# Substitutions in a nanobody designed against a ubiquitin-like domain

The starting design is a nanobody that lies along a strand and a neighboring helix of its target, a ubiquitin-like domain-containing protein from Agaricomycetes.

Target sequence: MSQEPEDVKPKININIQTDDGTKITVLVRRDTKFSKVFQAAEKNSGKSQARTFKFTYEGKRIQKEETPAEVDMEDGDTIDAHLGQVGGGHPW

Starting design: QVQLQESGGGLVQAGGSLRLSCAASGSNISNAEAGWYRQAPGKQREFVAISADEIIMYAGSVKGRFTISRDNAKNTVYLQMNSLEPEDTAVYYCNVDPGRRSYWGQGTQVTVSA

Predicted structure:
Amino acid sequence: MSQEPEDVKPKININIQTDDGTKITVLVRRDTKFSKVFQAAEKNSGKSQARTFKFTYEGKRIQKEETPAEVDMEDGDTIDAHLGQVGGGHPW
Amino acid sequence: QVQLQESGGGLVQAGGSLRLSCAASGSNISNAEAGWYRQAPGKQREFVAISADEIIMYAGSVKGRFTISRDNAKNTVYLQMNSLEPEDTAVYYCNVDPGRRSYWGQGTQVTVSA
Repeated sequence: MSQEPEDVKPKININIQTDDGTKITVLVRRDTKFSKVFQAAEKNSGKSQARTFKFTYEGKRIQKEETPAEVDMEDGDTIDAHLGQVGGGHPW
Repeated sequence: QVQLQESGGGLVQAGGSLRLSCAASGSNISNAEAGWYRQAPGKQREFVAISADEIIMYAGSVKGRFTISRDNAKNTVYLQMNSLEPEDTAVYYCNVDPGRRSYWGQGTQVTVSA
């Protein structure tokens, strides 16, 4: 609950681009886990169904437990969001 | 239980600015996800801006023009809208999700004339 070391750490802008051409801009710290970013992006896909995206950075899949720092993202970088409509997000 | 009162909408000329407010009562929203959505006639409701604990998200169409903020002491969420365009015309809805349940305001009309 301390206000002294608040969110003064630099935040970066990350773009999320979906397969349908939709773009979203996310302002986060480099140590924020992608789980929050992915949840927000999936919620705002315009679908009410349980849909998931596969998220990639520079062609490599990124996991929700990772952070922008761990994958060496810089300000202005783009994450590609691939529709997980096929199979409802799981192969089974 | 949570009641949301939006205000600040109206008629404005293109290039103008408006500030929307969403005052919450019935629950503290400081840890809640809060955001703004909009719906133009005949279109689906679309995301505009979301503020959560660690992230802020904007739709690409409003990036750089709109800013979401909150004042937890006043239990209020704001949307500052600058450089308004006629395409921003819509009913704007406040949404607050403090946990398992979403709450919505009744909406405030924003009309941007050429």

All the complexes here are computer models, and the binding outcomes are predicted from them rather than measured. Residues are numbered sequentially along each chain, without an antibody numbering scheme.

The binder's CDR2 loop supplies much of the interface. Its Ile56 and Tyr58, with framework Gly60, form backbone hydrogen bonds to the target strand at Leu27, Thr25 and Lys23. Binder Ile55 and Met57 reach between that strand and the helix, while binder Glu33 and Glu54 form salt bridges to target Lys43 and Lys36. This design is the first running best.

## Isoleucine 50 to leucine and isoleucine 56 to leucine

Problem: In CDR2, Ile50 rests against target Asn44 and Ile56 against target Leu27. Would making both leucine hurt the binder's predicted grip?

Solution: No, it would improve it, and this variant becomes the running best. Leu56 keeps the strand contacts, while Leu50 only grazes target Ala40 and Asn44. Binder Met57 gains target Ala41, Phe47 leaves target Ile24, and Glu54 trades target Lys36 for a backbone hydrogen bond to Lys11. The loop may settle better, but neither substitution can be credited alone.

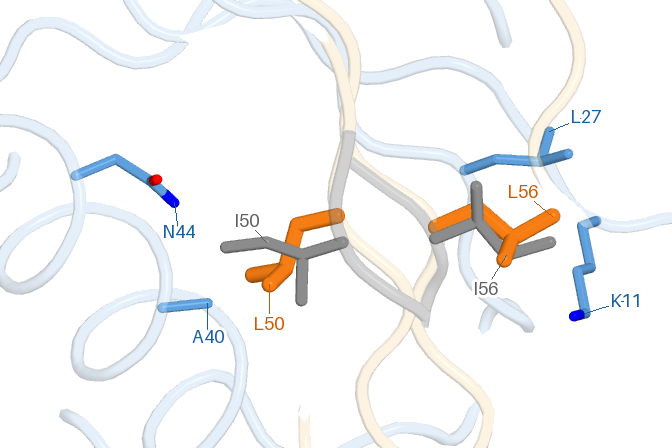
Isoleucines 50 and 56 to leucine near target Lys11, Leu27, Ala40 and Asn44, with old side chains gray, new ones orange and target residues blue. Dashes in these pictures mark polar contacts in a single prediction; the text follows the consensus of the predictions, so the two can differ.

## Methionine 57 to tyrosine

Problem: Binder Met57 nestles among target Ile24, Val26, Ala40 and Ala41. Is it true that tyrosine would leave predicted binding unaffected?

Solution: No, it would drop sharply, and the variant has no reliable modeled placement. A rigid ring is probably too bulky for this hydrophobic pocket.

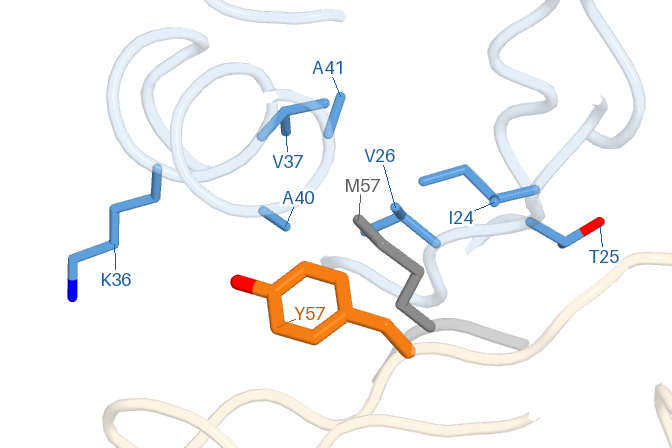
Methionine 57 to tyrosine, with target Ile24, Val26, Ala40 and Ala41.

## Asparagine 31 to aspartate and glutamate 54 to aspartate

Problem: Asn31 in CDR1 has no lasting target contact. Binder Glu54 hydrogen-bonds to target Lys11 and Thr32 and forms a salt bridge with Arg29. Does a variant with aspartate at both lose predicted affinity?

Solution: No, it gains affinity and becomes the running best. Asp54 keeps those interactions and also packs against Arg29, while Asp31 stays out of contact. Closer packing or added negative charge facing a basic surface might help.

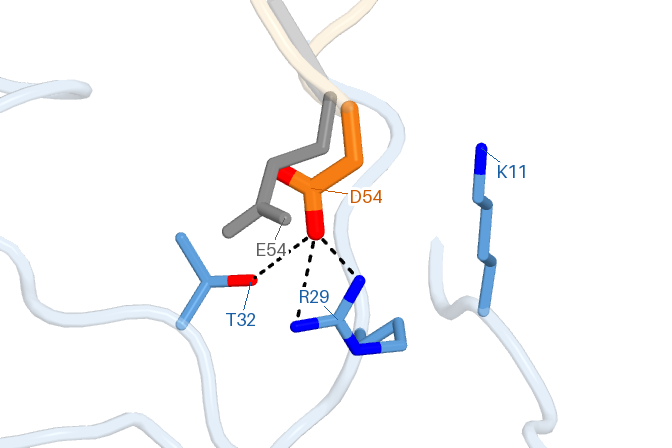
Glutamate 54 to aspartate, with target Lys11, Arg29 and Thr32.

## Methionine 57 to glutamine

Problem: Binder Met57 still occupies the pocket between the target's strand and helix. Is predicted binding preserved, improved or reduced with glutamine there?

Solution: It is greatly reduced, with no dependable docked arrangement. Glutamine is about methionine's length, so the likely cost is burying a polar amide among nonpolar side chains.

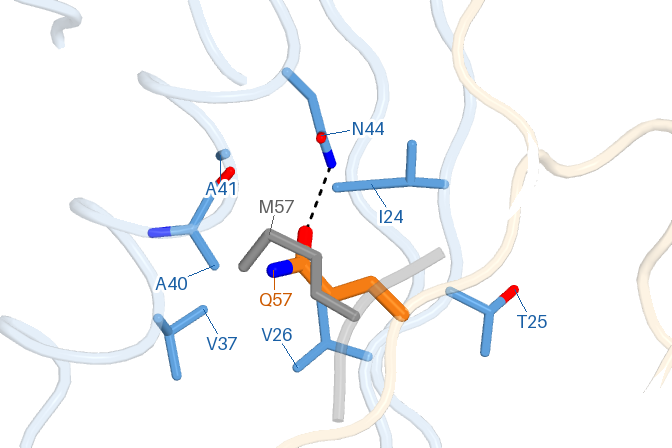
Methionine 57 to glutamine, with target Ile24, Val26, Ala40 and Ala41.

## Leucine 50 to glutamate and aspartate 53 to serine

Problem: Binder Leu50 brushes target Ala40 and Asn44, and binder Asp53 forms a salt bridge with target Lys36. What consequence do glutamate and serine have?

Solution: Predicted binding becomes much weaker. Glu50 gains a salt bridge to target Lys43, but Ser53 loses contact, and binder Met57 slips off target Ala41. The new charge pair apparently cannot offset the losses.

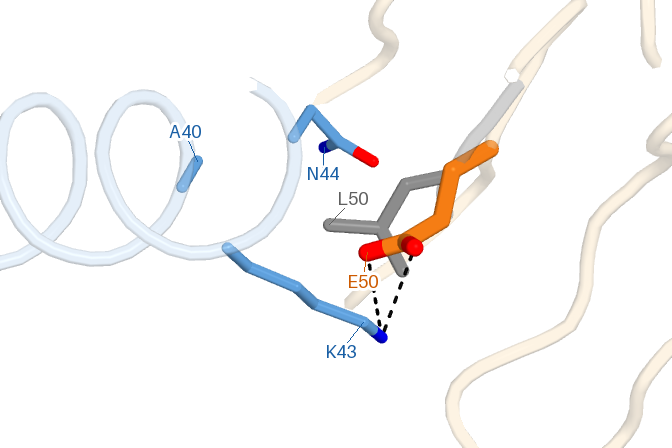
Leucine 50 to glutamate, with target Ala40, Lys43 and Asn44.

## Leucine 50 to isoleucine and leucine 56 to methionine

Problem: Binder Leu50 lightly meets the target helix, and Leu56 lies against target Leu27. Would isoleucine and methionine hurt the modeled grip?

Solution: Yes, they would weaken it. Ile50 packs against target Asn44, while binder Tyr37 stops doing so, and Met56 keeps the strand contacts. Crowding near Asn44 or methionine's flexibility could be responsible.

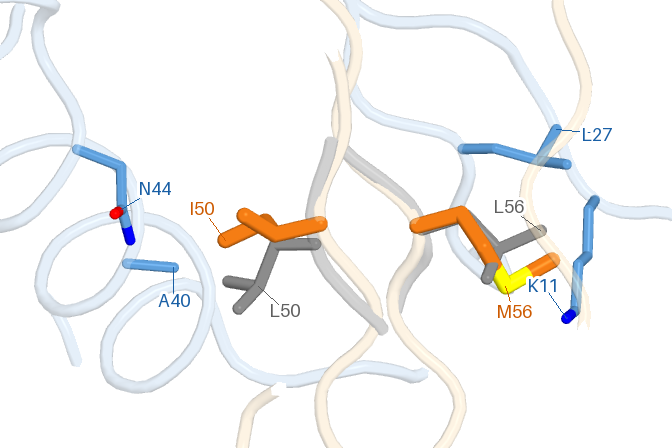
Leucine 50 to isoleucine and leucine 56 to methionine, with target Leu27, Ala40 and Asn44.

## Isoleucine 55 to glutamine and leucine 56 to asparagine

Problem: Binder Ile55 touches target Thr32, Lys36 and Val37, and Leu56 covers target Leu27. Is it true that these amides would leave predicted binding unaffected?

Solution: No, it would fall steeply, and no trustworthy complex emerges. Making adjacent hydrophobic residues polar probably removes packing that anchors the loop.

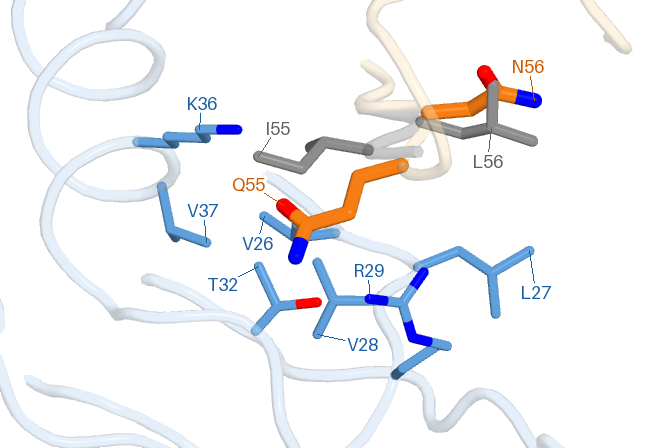
Isoleucine 55 to glutamine and leucine 56 to asparagine, overlaid on the earlier design's pose, with target Leu27, Thr32, Lys36 and Val37.

## Methionine 57 to valine

Problem: Binder Met57 spans from target Ile24 and Val26 to Ala40 and Ala41. Does the valine variant lose predicted affinity?

Solution: Yes, affinity is lost. Val57 retains Ile24 and Val26 but misses the alanines, and binder Ile55 loses target Val37. Valine seems suitably nonpolar but too short to reach the helix.

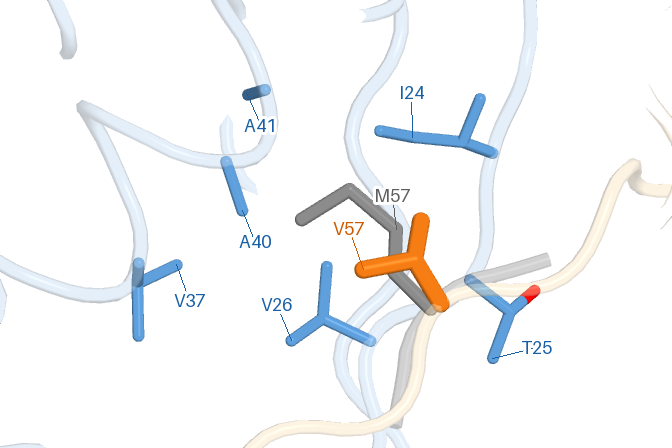
Methionine 57 to valine, with target Ile24, Val26, Ala40 and Ala41.

## Alanine 52 to isoleucine

Problem: Ala52 in CDR2 makes no consistent target contact. Is predicted binding preserved, improved or reduced with isoleucine?

Solution: It is improved, and this variant becomes the running best. Ile52 packs against target Lys36, probably along the nonpolar stem of the lysine. That seems to outweigh binder Ile55 leaving Lys36 and Asp54 losing its hydrogen bond to target Thr32.

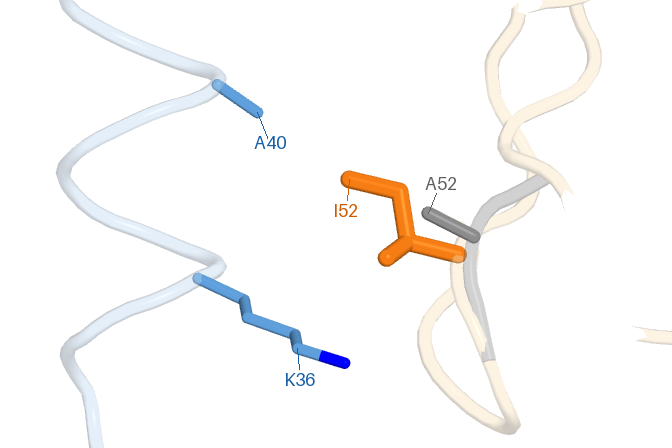
Alanine 52 to isoleucine, with target Lys36 and Ala40.

## Aspartate 54 to lysine and isoleucine 55 to methionine

Problem: Binder Asp54 pairs with target Arg29, and Ile55 touches target Thr32 and Val37. What consequence do lysine and methionine have?

Solution: Predicted binding becomes far weaker. Lys54 keeps the backbone hydrogen bond to target Lys11 but brings positive charge close to Arg29. Met55 shifts to target Val26, Val28 and Val37. Repulsion is a likely cause, though the shift may contribute.

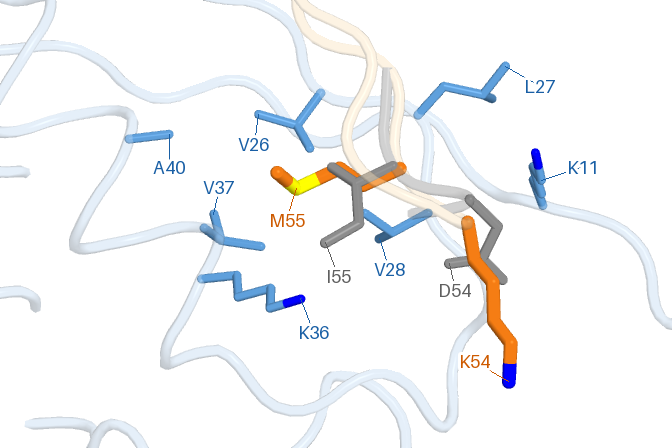
Aspartate 54 to lysine and isoleucine 55 to methionine, with target Lys11, Val26, Val28 and Val37.

## Aspartate 54 to glutamate

Problem: Binder Asp54 bonds to target Lys11 and Arg29. Would returning to glutamate hurt the predicted grip?

Solution: No, binding should hold about steady, and the running best keeps Asp54. Glu54 makes the same interactions, suggesting that charge matters more than length. This also cautions against crediting the earlier double-aspartate gain to position 54 alone.

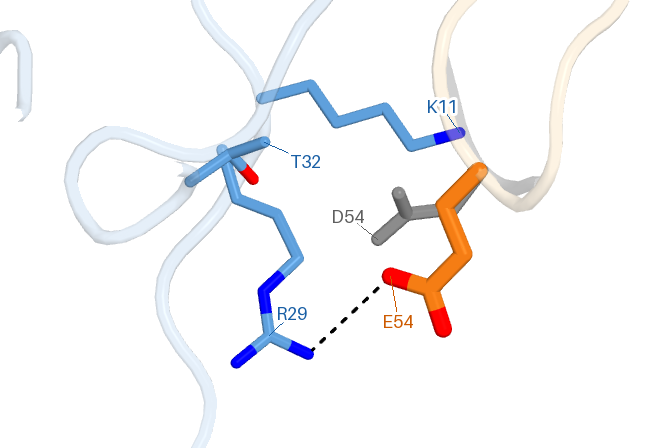
Aspartate 54 to glutamate, with target Lys11, Arg29 and Thr32.

## Isoleucine 52 to leucine and isoleucine 55 to leucine

Problem: Binder Ile52 leans on target Lys36, and Ile55 on target Thr32 and Val37. Is it true that leucines would leave predicted binding unaffected?

Solution: No, it would drop substantially. Leu52 loses contact, although Leu55 reaches target Val26, Val28, Lys36 and Val37, and binder Asp97 gains a salt bridge to target Lys43. The contacts hardly explain so large a drop; isoleucine's branching near the backbone may help shape the loop.

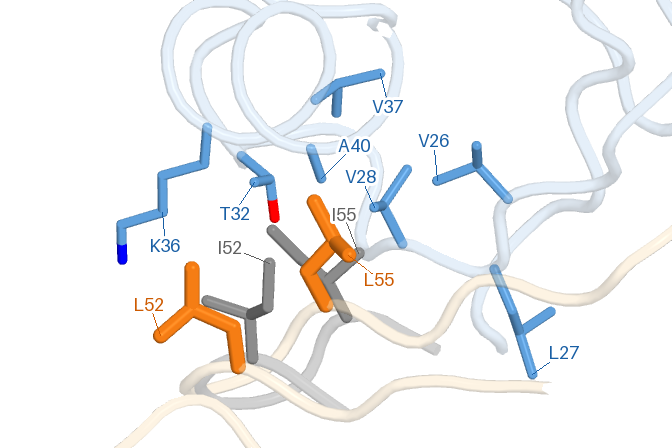
Isoleucines 52 and 55 to leucine, with target Val26, Val28, Lys36 and Val37.

## Leucine 56 to proline and aspartate 97 to glutamate

Problem: Binder Leu56 pairs backbone to backbone with target Leu27, while Asp97 in CDR3 has no stable contact. Does this variant lose predicted affinity?

Solution: Yes, heavily, and its placement becomes uncertain. Proline lacks a backbone NH and fits poorly in strands, making it the likelier cause, though the substitutions are not separated.

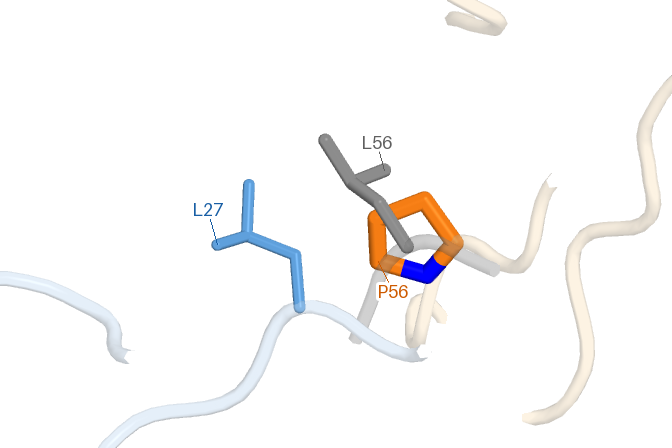
Leucine 56 to proline, with target Leu27.

## Aspartate 53 to glutamine and leucine 56 to tryptophan

Problem: Binder Asp53 forms a salt bridge with target Lys36, and Leu56 rests on target Leu27. Is predicted binding preserved, improved or reduced with glutamine and tryptophan?

Solution: It is reduced. Trp56 keeps the strand contacts and adds packing against target Lys11, but Gln53 only skims Lys36. Losing the salt bridge may cost more than the ring supplies.

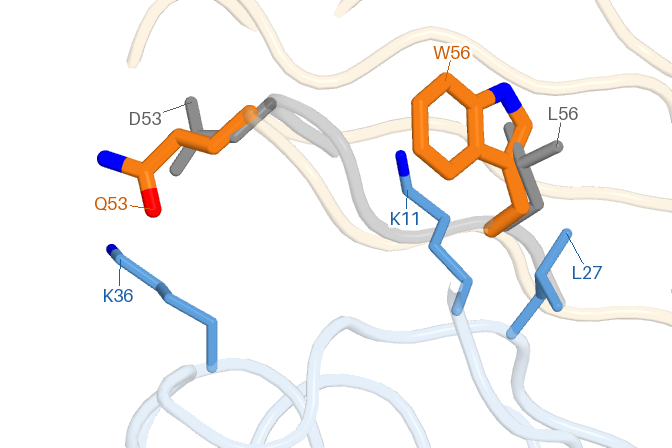
Aspartate 53 to glutamine and leucine 56 to tryptophan, with target Lys11, Leu27 and Lys36.

## Leucine 50 to methionine and tyrosine 58 to arginine

Problem: Binder Leu50 grazes target Ala40 and Asn44, and Tyr58 bonds through its backbone to target Thr25. What consequence do methionine and arginine have?

Solution: Predicted binding becomes weaker. Met50 packs against Ala40, Arg58 keeps the backbone bond, and binder Asp97 gains a salt bridge to target Lys43. These contacts leave the decline unexplained.

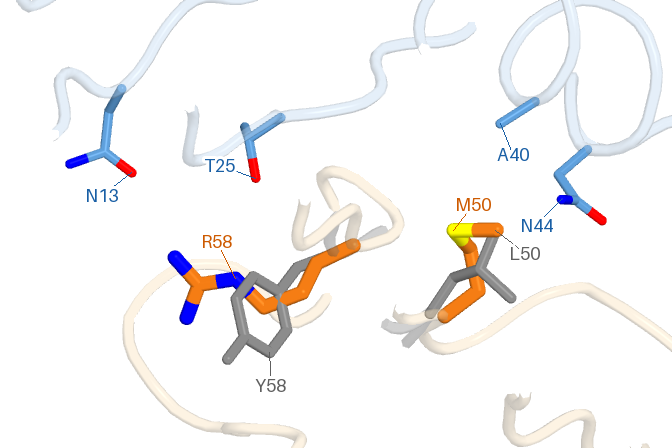
Leucine 50 to methionine and tyrosine 58 to arginine, with target Thr25, Ala40 and Asn44.

## Isoleucine 52 to tyrosine and leucine 56 to glutamate

Problem: Binder Ile52 meets target Lys36, and Leu56 meets target Leu27. Would tyrosine and glutamate hurt the modeled grip?

Solution: Yes, they would weaken it. Both keep those contacts, and Glu56 adds a salt bridge to target Lys11. The contacts show no clear cause, though a carboxylate may be a poorer neighbor for Leu27.

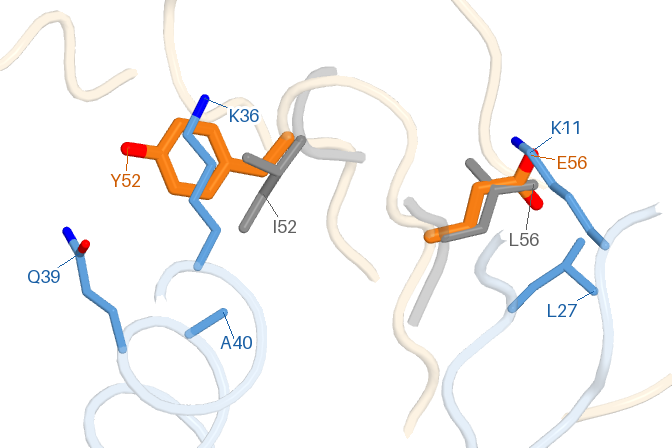
Isoleucine 52 to tyrosine and leucine 56 to glutamate, with target Lys11, Leu27 and Lys36.

## Leucine 50 to lysine and tyrosine 58 to serine

Problem: Binder Leu50 sits lightly on the target helix, and Tyr58 pairs with target Thr25. Is it true that lysine and serine would leave predicted binding unaffected?

Solution: No, it would drop sharply. Ser58 keeps the backbone bond and Lys50 just reaches target Asn44, but binder Tyr37 loses Asn44 and Met57 loses target Ile24. Positive charge near target Lys43, or removal of the ring, may unsettle the interface.

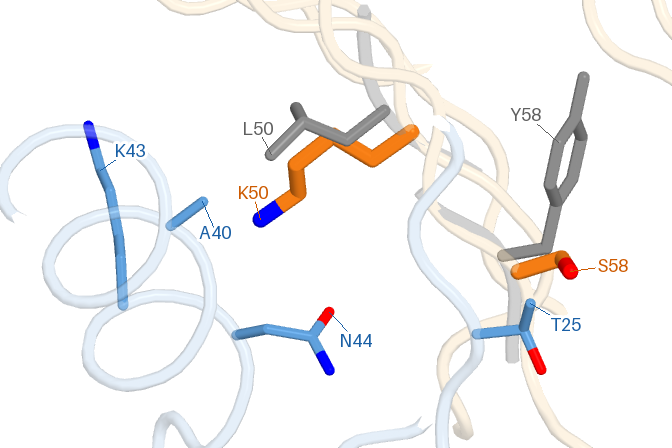
Leucine 50 to lysine and tyrosine 58 to serine, with target Thr25, Lys43 and Asn44.

## What this target wants from a binder

The best design overall carries Asp31, Leu50, Ile52, Asp54 and Leu56. It is predicted to bind far better than the start, with a confidently modeled interface.

Final design: QVQLQESGGGLVQAGGSLRLSCAASGSNISDAEAGWYRQAPGKQREFVALSIDDILMYAGSVKGRFTISRDNAKNTVYLQMNSLEPEDTAVYYCNVDPGRRSYWGQGTQVTVSA

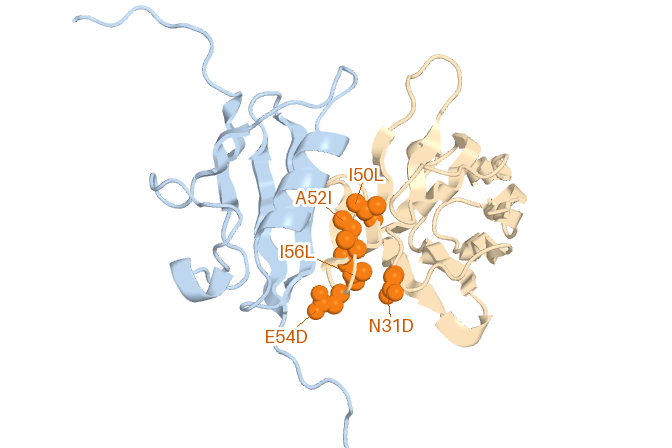
The final complex, with the target pale blue, the binder pale orange and side chains that differ from the start as orange spheres.

The predictions favor a binder that pairs with the target strand through the backbones of positions 56, 58 and 60. Methionine suits position 57, apparently because it is nonpolar, flexible and long enough to span the pocket. Isoleucine at 52 helps on its own, seemingly by covering target Lys36. Leucine at 50 and 56, isoleucine at 55 and tyrosine at 58 are also favored, although they are tested only in paired substitutions.

Around this core, the models favor acids facing the target's basic residues: Asp53 for Lys36 and either acid at 54 for Arg29. Binder Glu33 also pairs with target Lys43, but is never varied.

The predictions argue against ring-bearing, polar or short side chains at 57 and, less directly, against proline at 56, amides at 55 and 56 together, and lysine at 50 or 54. An extra salt bridge or packing contact does not by itself signal a better design.